# Shaping a minibinder for a YkgJ family cysteine cluster protein

The target is a YkgJ family cysteine cluster protein from Weeksellaceae.

Target sequence: MNNIEYEVLAKDVEDIANGFANCCKKGCAFCCYQMIEVYDFEKESIIVGLRKLSKEIRDEIRVNLDKWFDFFNANTPENKILDEHDTIQNFINISLTKKEKCPLLINNQCSIYANRPLTCRIHSVESSPGKCEADPYRQSSPKSNNLRSHVIQYIIELNLNKSELLFLPFLIAEEIKTNKKIKPLKKLYI

Starting binder sequence: QSKSMLATVPDDEDVDEFLKKAVKELAKKLFDIDEDPDLKILDKKSESDDDFVDIVMRAEVNGKLVEVSVFFFKGKLFLSLRKA

Backbone model:
Amino acid sequence: MNNIEYEVLAKDVEDIANGFANCCKKGCAFCCYQMIEVYDFEKESIIVGLRKLSKEIRDEIRVNLDKWFDFFNANTPENKILDEHDTIQNFINISLTKKEKCPLLINNQCSIYANRPLTCRIHSVESSPGKCEADPYRQSSPKSNNLRSHVIQYIIELNLNKSELLFLPFLIAEEIKTNKKIKPLKKLYI
Amino acid sequence: QSKSMLATVPDDEDVDEFLKKAVKELAKKLFDIDEDPDLKILDKKSESDDDFVDIVMRAEVNGKLVEVSVFFFKGKLFLSLRKA
């Protein structure tokens, strides 16, 4: 699936998700304190979004990215290949507990809103957005979770059941340089 | 081991008839079948409201077990079949 085909699908899915009863809207940023993982098929869209940004916003993202990698490096094993099964789960729990924010969150808005990761486009809660602030583990609505699962399975199947999953900040670092150490992270095929 | 589709169901078409046709089409691809397959539903778990349907079924296609997953919302259909 090329990026043009991906963006057509992602926009159609976003329109479906926006049709669900929800209280989510642009400028609500509580879910940006969750650990965001992205698939390899999302990379080009996200990079396109990053390349549209002004120098000022890219510099702010770099500051956030440096903080994120300091946090990641302090909370993961030294001198070992990190893998999804052992390191990801432990790190996700630490990240949620400490409410570490997405590096793309600038002035309480996603800086690449139009090119958001698929999970971010679909995520919604039906009511009481204050619960999102109080509980960073809050799940998306059943409709949003079901839509996400079906869409991801559909895309993975189109890619012959081969996809890679990574933390969003690692993808951002491919386009916006950090001066922090980037530890090797073992990718998990699904 | 699986086959999926995304479709928009035409406004003038019965969703159940569309779904039955779509499941058989995917089953033909999954099992490399040329003729109309025999589809037998073994069990079904569903959740629905006005415009929303989410179904998980266990079924047999010519005696072979599959799991069928269906998501339908406002004319958009996601369907997958997986060999059990």

Every structure here, and every gain, loss or tie, comes from computation rather than measurement.

## Strands 4 and 5 and the binder's N-terminus

With F78Y in place, the binder is predicted to underperform the starting sequence, which remains the working design. The replacement adds a hydroxyl to a ring on strand 5. Neither version settles into a reliable position on the target, so contacts cannot explain the loss.

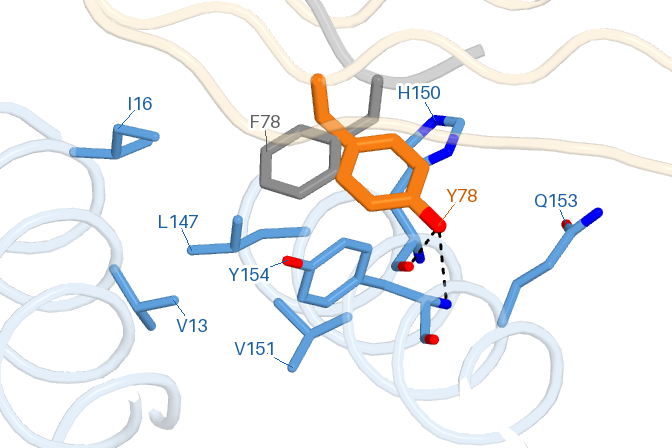
F78Y near target residues I16, L147, H150 and V151, with the old side chain in gray, the new one in orange and the target's residues in blue. Only one of the repeated predictions is pictured each time, with dashes for its possible hydrogen bonds; the text goes by what most predictions agree on, which may be fewer bonds.

If K76Q goes ahead, the working design is expected to be the better binder. This mutant trades a positive charge on strand 5 for a neutral amide. Its placement is just as uncertain, and K76 stays.

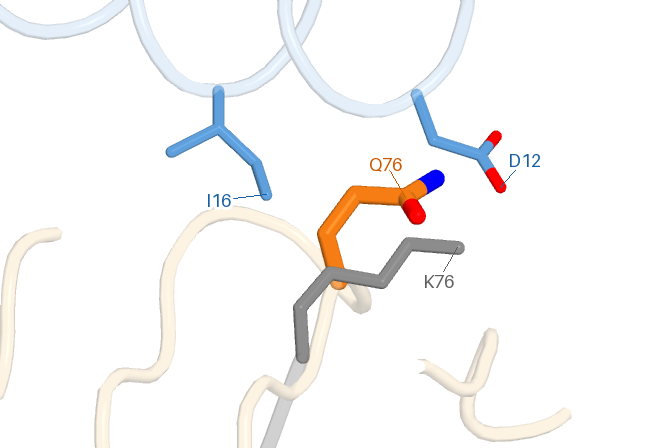
K76Q with target residues D12 and I16.

Between the working design and the K3Y mutant, the predictions favor neither. An aromatic ring replaces a lysine on strand 1 without producing a well-defined complex, and the replacement is not kept.

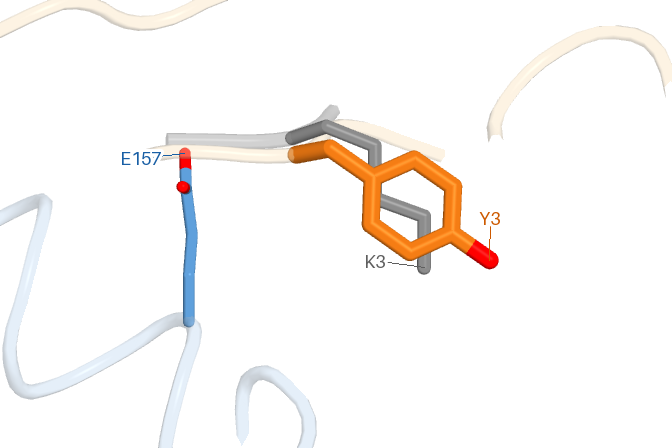
K3Y with target residue E157.

The F73D mutant brings a predicted loss of affinity. A large hydrophobic side chain on strand 4 becomes a small, charged one. With no dependable structure on either side of the comparison, the cause is open, and F73 stays.

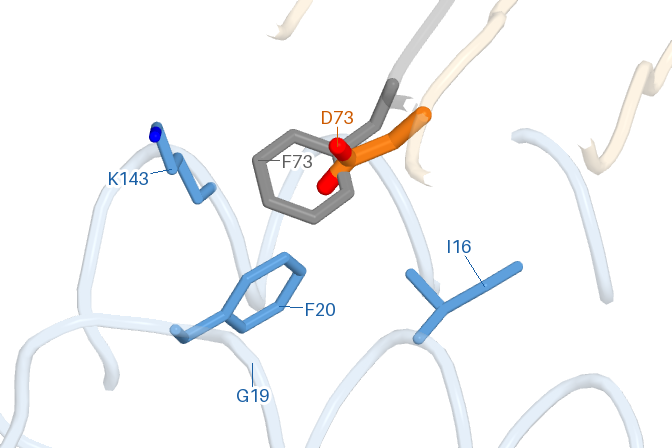
F73D with target residues I16, G19, F20 and K143.

With S2G in place, the binder is predicted to outperform the working design, and the replacement is carried forward. The complex now has a credible arrangement, in which G2, on strand 1, just grazes the target's E157. So light a contact hardly explains the gain. Glycine's flexibility and lack of a side chain may let the end of the strand settle more easily.

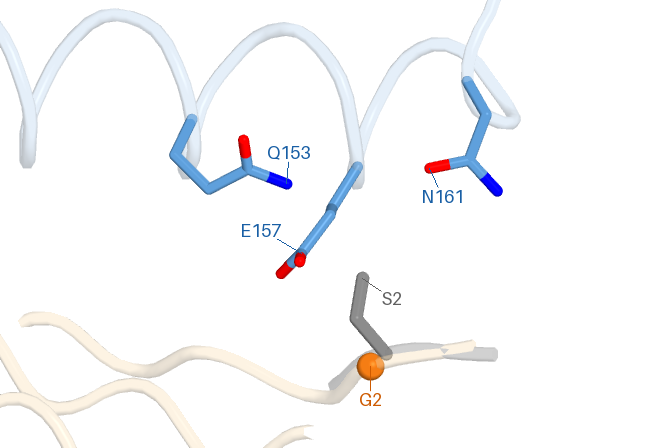
S2G with target residues Q153, E157 and N161.

## Strands 1 and 5 against the target's helices

If K3N+K76Y goes ahead, the working design is expected to be the better binder by far. Beforehand, K3 brushes the target's E157 and K76 lies against its I16; afterwards, the binder has no reliable placement. Losing positive charge near acidic target residues could matter, but the two replacements cannot be judged separately. Both are dropped.

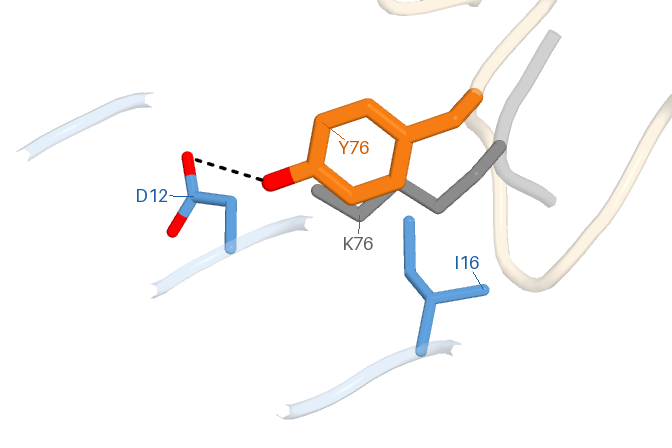
K76Y, from the K3N+K76Y mutant, with target residues D12 and I16.

Of the working design and the F78L mutant, the better predicted binder is the working design, by a wide margin. F78 rests on the target's L147, H150 and V151, and with leucine the complex becomes uncertain. Leucine is also hydrophobic, so the patch probably needs the size or flat shape of the ring as well.

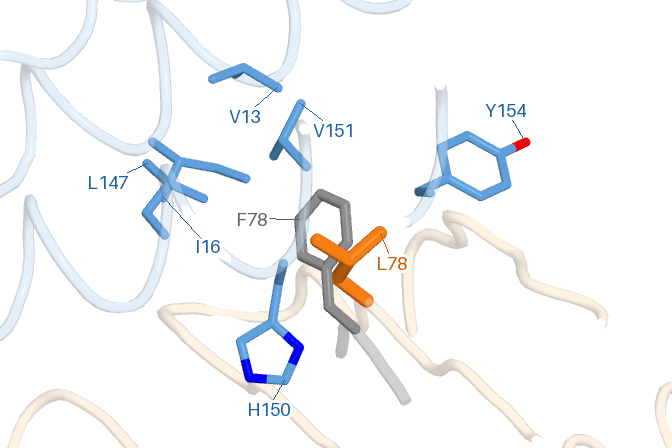
F78L with target residues including L147, H150 and V151.

F78Y, now tried alongside G2, gives a large predicted loss of affinity. The defined arrangement around the target's L147, H150 and V151 disappears again. Tyrosine keeps the ring, but its hydroxyl may be crowded or buried without a partner. Taken with the leucine result, this suggests a close fit for phenylalanine, which stays.

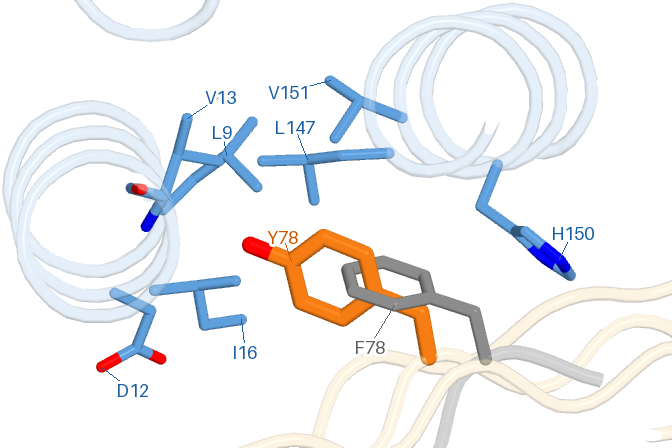
F78Y in the G2 background, with target residues including L9, L147, H150 and V151.

With K3R in place, the binder is predicted to underperform the working design. K3 makes only glancing contact with the target's E157, and the arginine version cannot be placed with confidence. The charge is conserved and the original contact is marginal, so the contacts offer little explanation. K3 is retained.

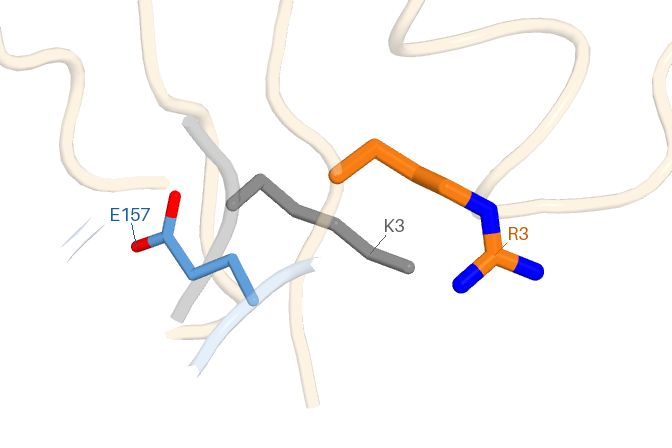
K3R with target residue E157.

If R82T goes ahead, the working design is expected to remain the better binder. R82, on strand 5, forms a salt bridge with the target's E157, whereas the threonine mutant has no settled position. A short, neutral side chain cannot supply that charge pairing, which plausibly accounts for the loss. R82 stays.

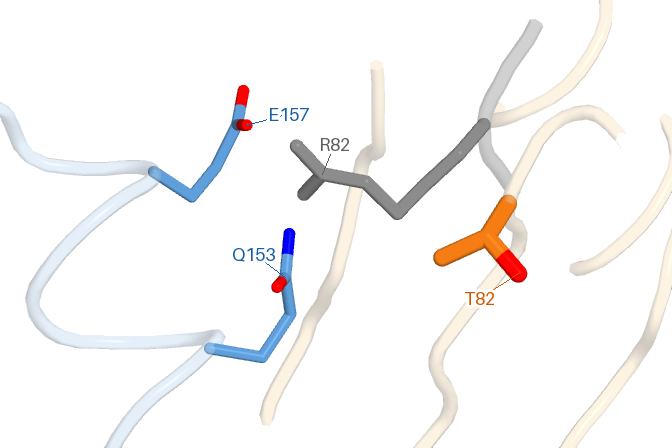
R82T with target residues Q153 and E157.

## The surfaces around the target's D12 and N146

Of the working design and the L6H mutant, the better predicted binder is the mutant, which becomes the working design. L6, on strand 1, only skims the target's L9 and Y154. Histidine packs against both, and also lies against D12 and hydrogen bonds to it. Elsewhere, the binder's F71 gains contact with I16, and its K76 forms a salt bridge with D12. A flat ring with polar nitrogens seems well suited to a spot where hydrophobic surface meets an acid.

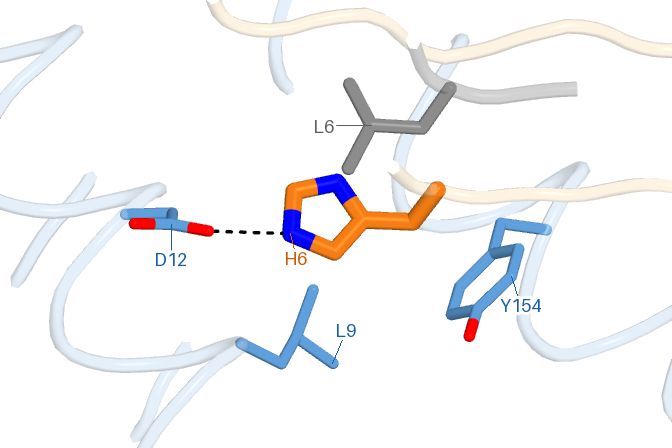
L6H with target residues L9, D12 and Y154.

The F52Y mutant gives a predicted gain in affinity and is carried forward. F52, on strand 3, lies against the target's K143 and N146. Tyrosine keeps the packing on K143 and hydrogen bonds to N146, while the binder's D54 loses its own hydrogen bond to that residue. The hydroxyl probably helps because it has a polar partner here. The same chemical change is unfavorable at position 78, so its value depends on the surroundings.

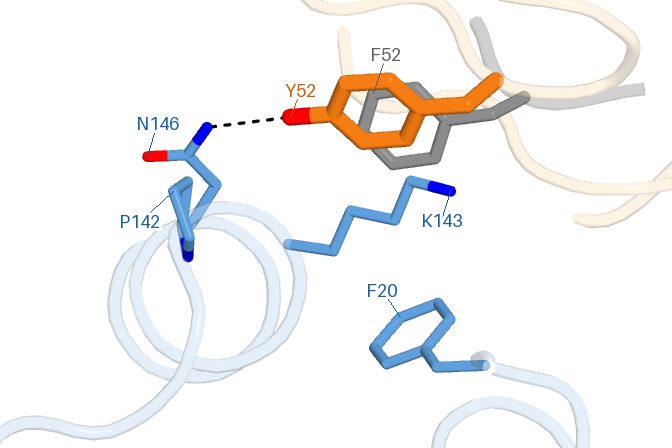
F52Y with target residues F20, P142, K143 and N146.

## The target's F20 loop and the helix from H150 to E157

With F73V in place, the binder is predicted to fall far short of the working design. F73 covers the target's I16, G19 and F20, while valine reaches only I16 and F20. The binder's H6 exchanges its hydrogen bond to D12 for one to Y154, and Y52 loses its bond to N146. New contacts from the binder's D51, including a salt bridge with K143, do not appear to compensate. The smaller side chain probably lets the whole interface shift, and F73 stays.

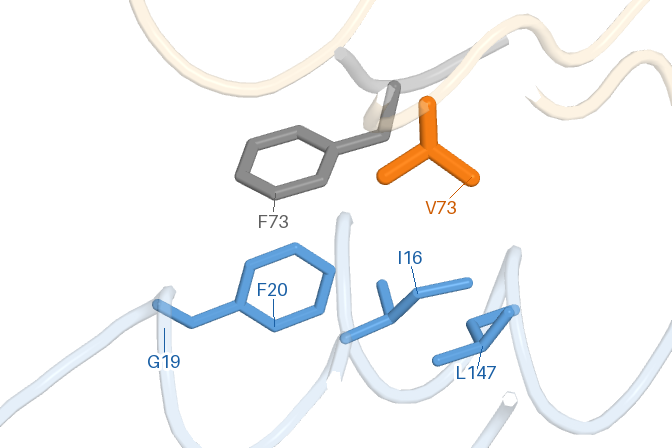
F73V with target residues I16, G19, F20 and L147.

If S4A goes ahead, the mutant is expected to roughly match the working design. S4, on strand 1, packs on the target's Y154 and hydrogen bonds to E157. Alanine packs on both, and the backbone of the binder's G2 picks up a hydrogen bond to E157, perhaps offsetting the one lost. The serine hydroxyl looks dispensable, but with no gain S4 is kept.

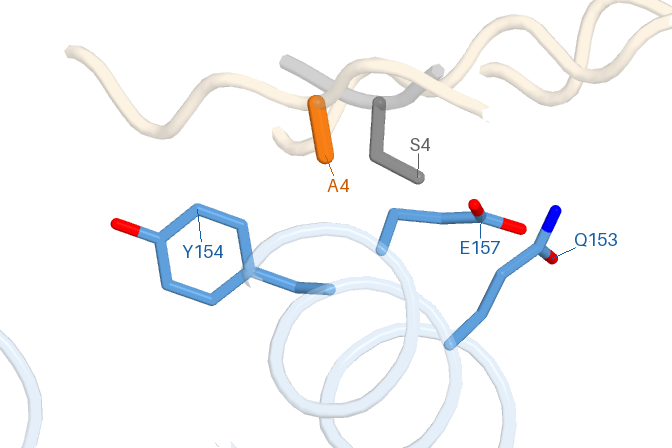
S4A with target residues Q153, Y154 and E157.

Of the working design and the F73W+R82H mutant, the better predicted binder is the working design, which stays unchanged. Tryptophan retains the contacts with the target's I16, G19 and F20 and extends to D15. Histidine packs on Q153, which R82 only brushes in this model, but gives up arginine's light contact with E157. The binder's S4 also loses its hydrogen bond to E157. Either the bulkier ring or the lost charge could be responsible; the pair does not tell us which.

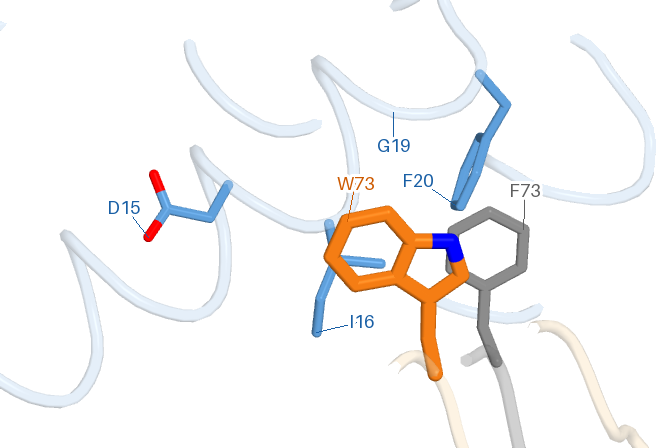
F73W, from the F73W+R82H mutant, with target residues D15, I16, G19 and F20.

The V70F mutant leaves predicted affinity about level and is not kept. Valine and phenylalanine at this strand 4 position both make only marginal contact with the target's H150. The extra bulk apparently finds no target surface to cover.

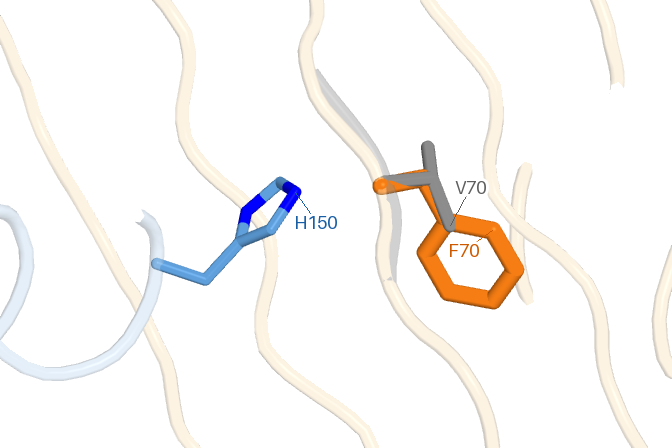
V70F with target residue H150.

With F73Y+S80T in place, the binder is predicted to outperform the working design, and both replacements are kept. Tyrosine preserves the packing on the target's I16, G19 and F20 and adds a hydrogen bond to the backbone of G19. On strand 5, threonine packs against Q153 in place of serine's hydrogen bond to it. The binder's Y52 now reaches F20 and D54 regains its bond to N146, while S4 loses its bond to E157. The backbone hydrogen bond is an appealing explanation, but neither replacement is tested alone, so the credit belongs to the pair.

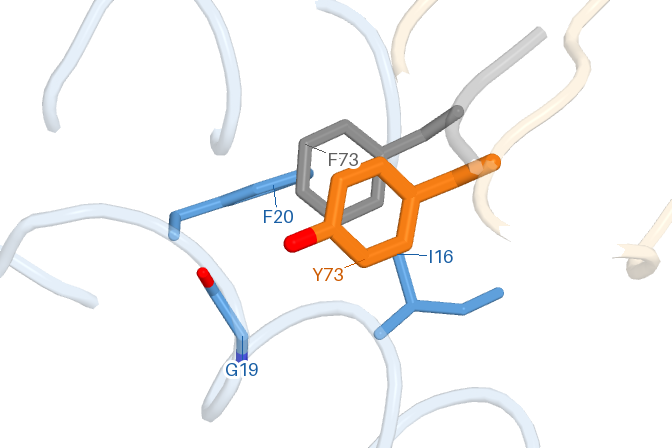
F73Y, from the F73Y+S80T mutant, with target residues I16, G19 and F20.

## The interface as a whole

The best design overall carries S2G+L6H+F52Y+F73Y+S80T. It is predicted to bind far better than the starting sequence, and its modelled interface is well defined.

Final binder sequence: QGKSMHATVPDDEDVDEFLKKAVKELAKKLFDIDEDPDLKILDKKSESDDDYVDIVMRAEVNGKLVEVSVFFYKGKLFLTLRKA

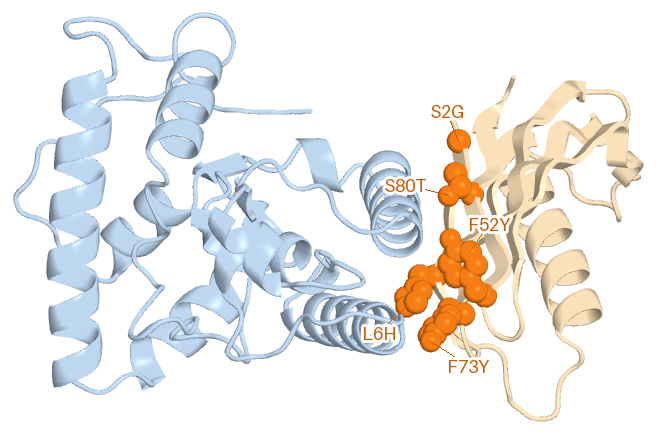
The whole final complex, with the target in pale blue, the binder in pale orange and the side chains that differ from the start as orange spheres.

The predictions favor an aromatic center on the binder's sheet. Phenylalanine suits position 78, where it ends up against the target's L9, H150, V151 and Y154. Beside it, F71 covers I16, L147 and H150, although no mutant tests that position. Position 73 does best with a six-membered ring across I16, G19 and F20, with tyrosine favored in combination with T80.

Around this center, the predictions favor polar groups that have a partner on the target: histidine at 6 and lysine at 76 for D12, tyrosine at 52 for N146, and arginine at 82 for E157. Glycine is preferred at 2, where the backbone hydrogen bonds to E157. The binder's untested acidic residues also take part in the model, with D49 pairing with K143, E47 bonding to N146, and D54 bonding to N146 and H150.

Positions 4 and 70 tolerate the replacements tried, with no predicted benefit. The predictions argue against leucine or tyrosine at 78, valine or aspartate at 73, arginine at 3, and giving up the positive charge at 76 or 82.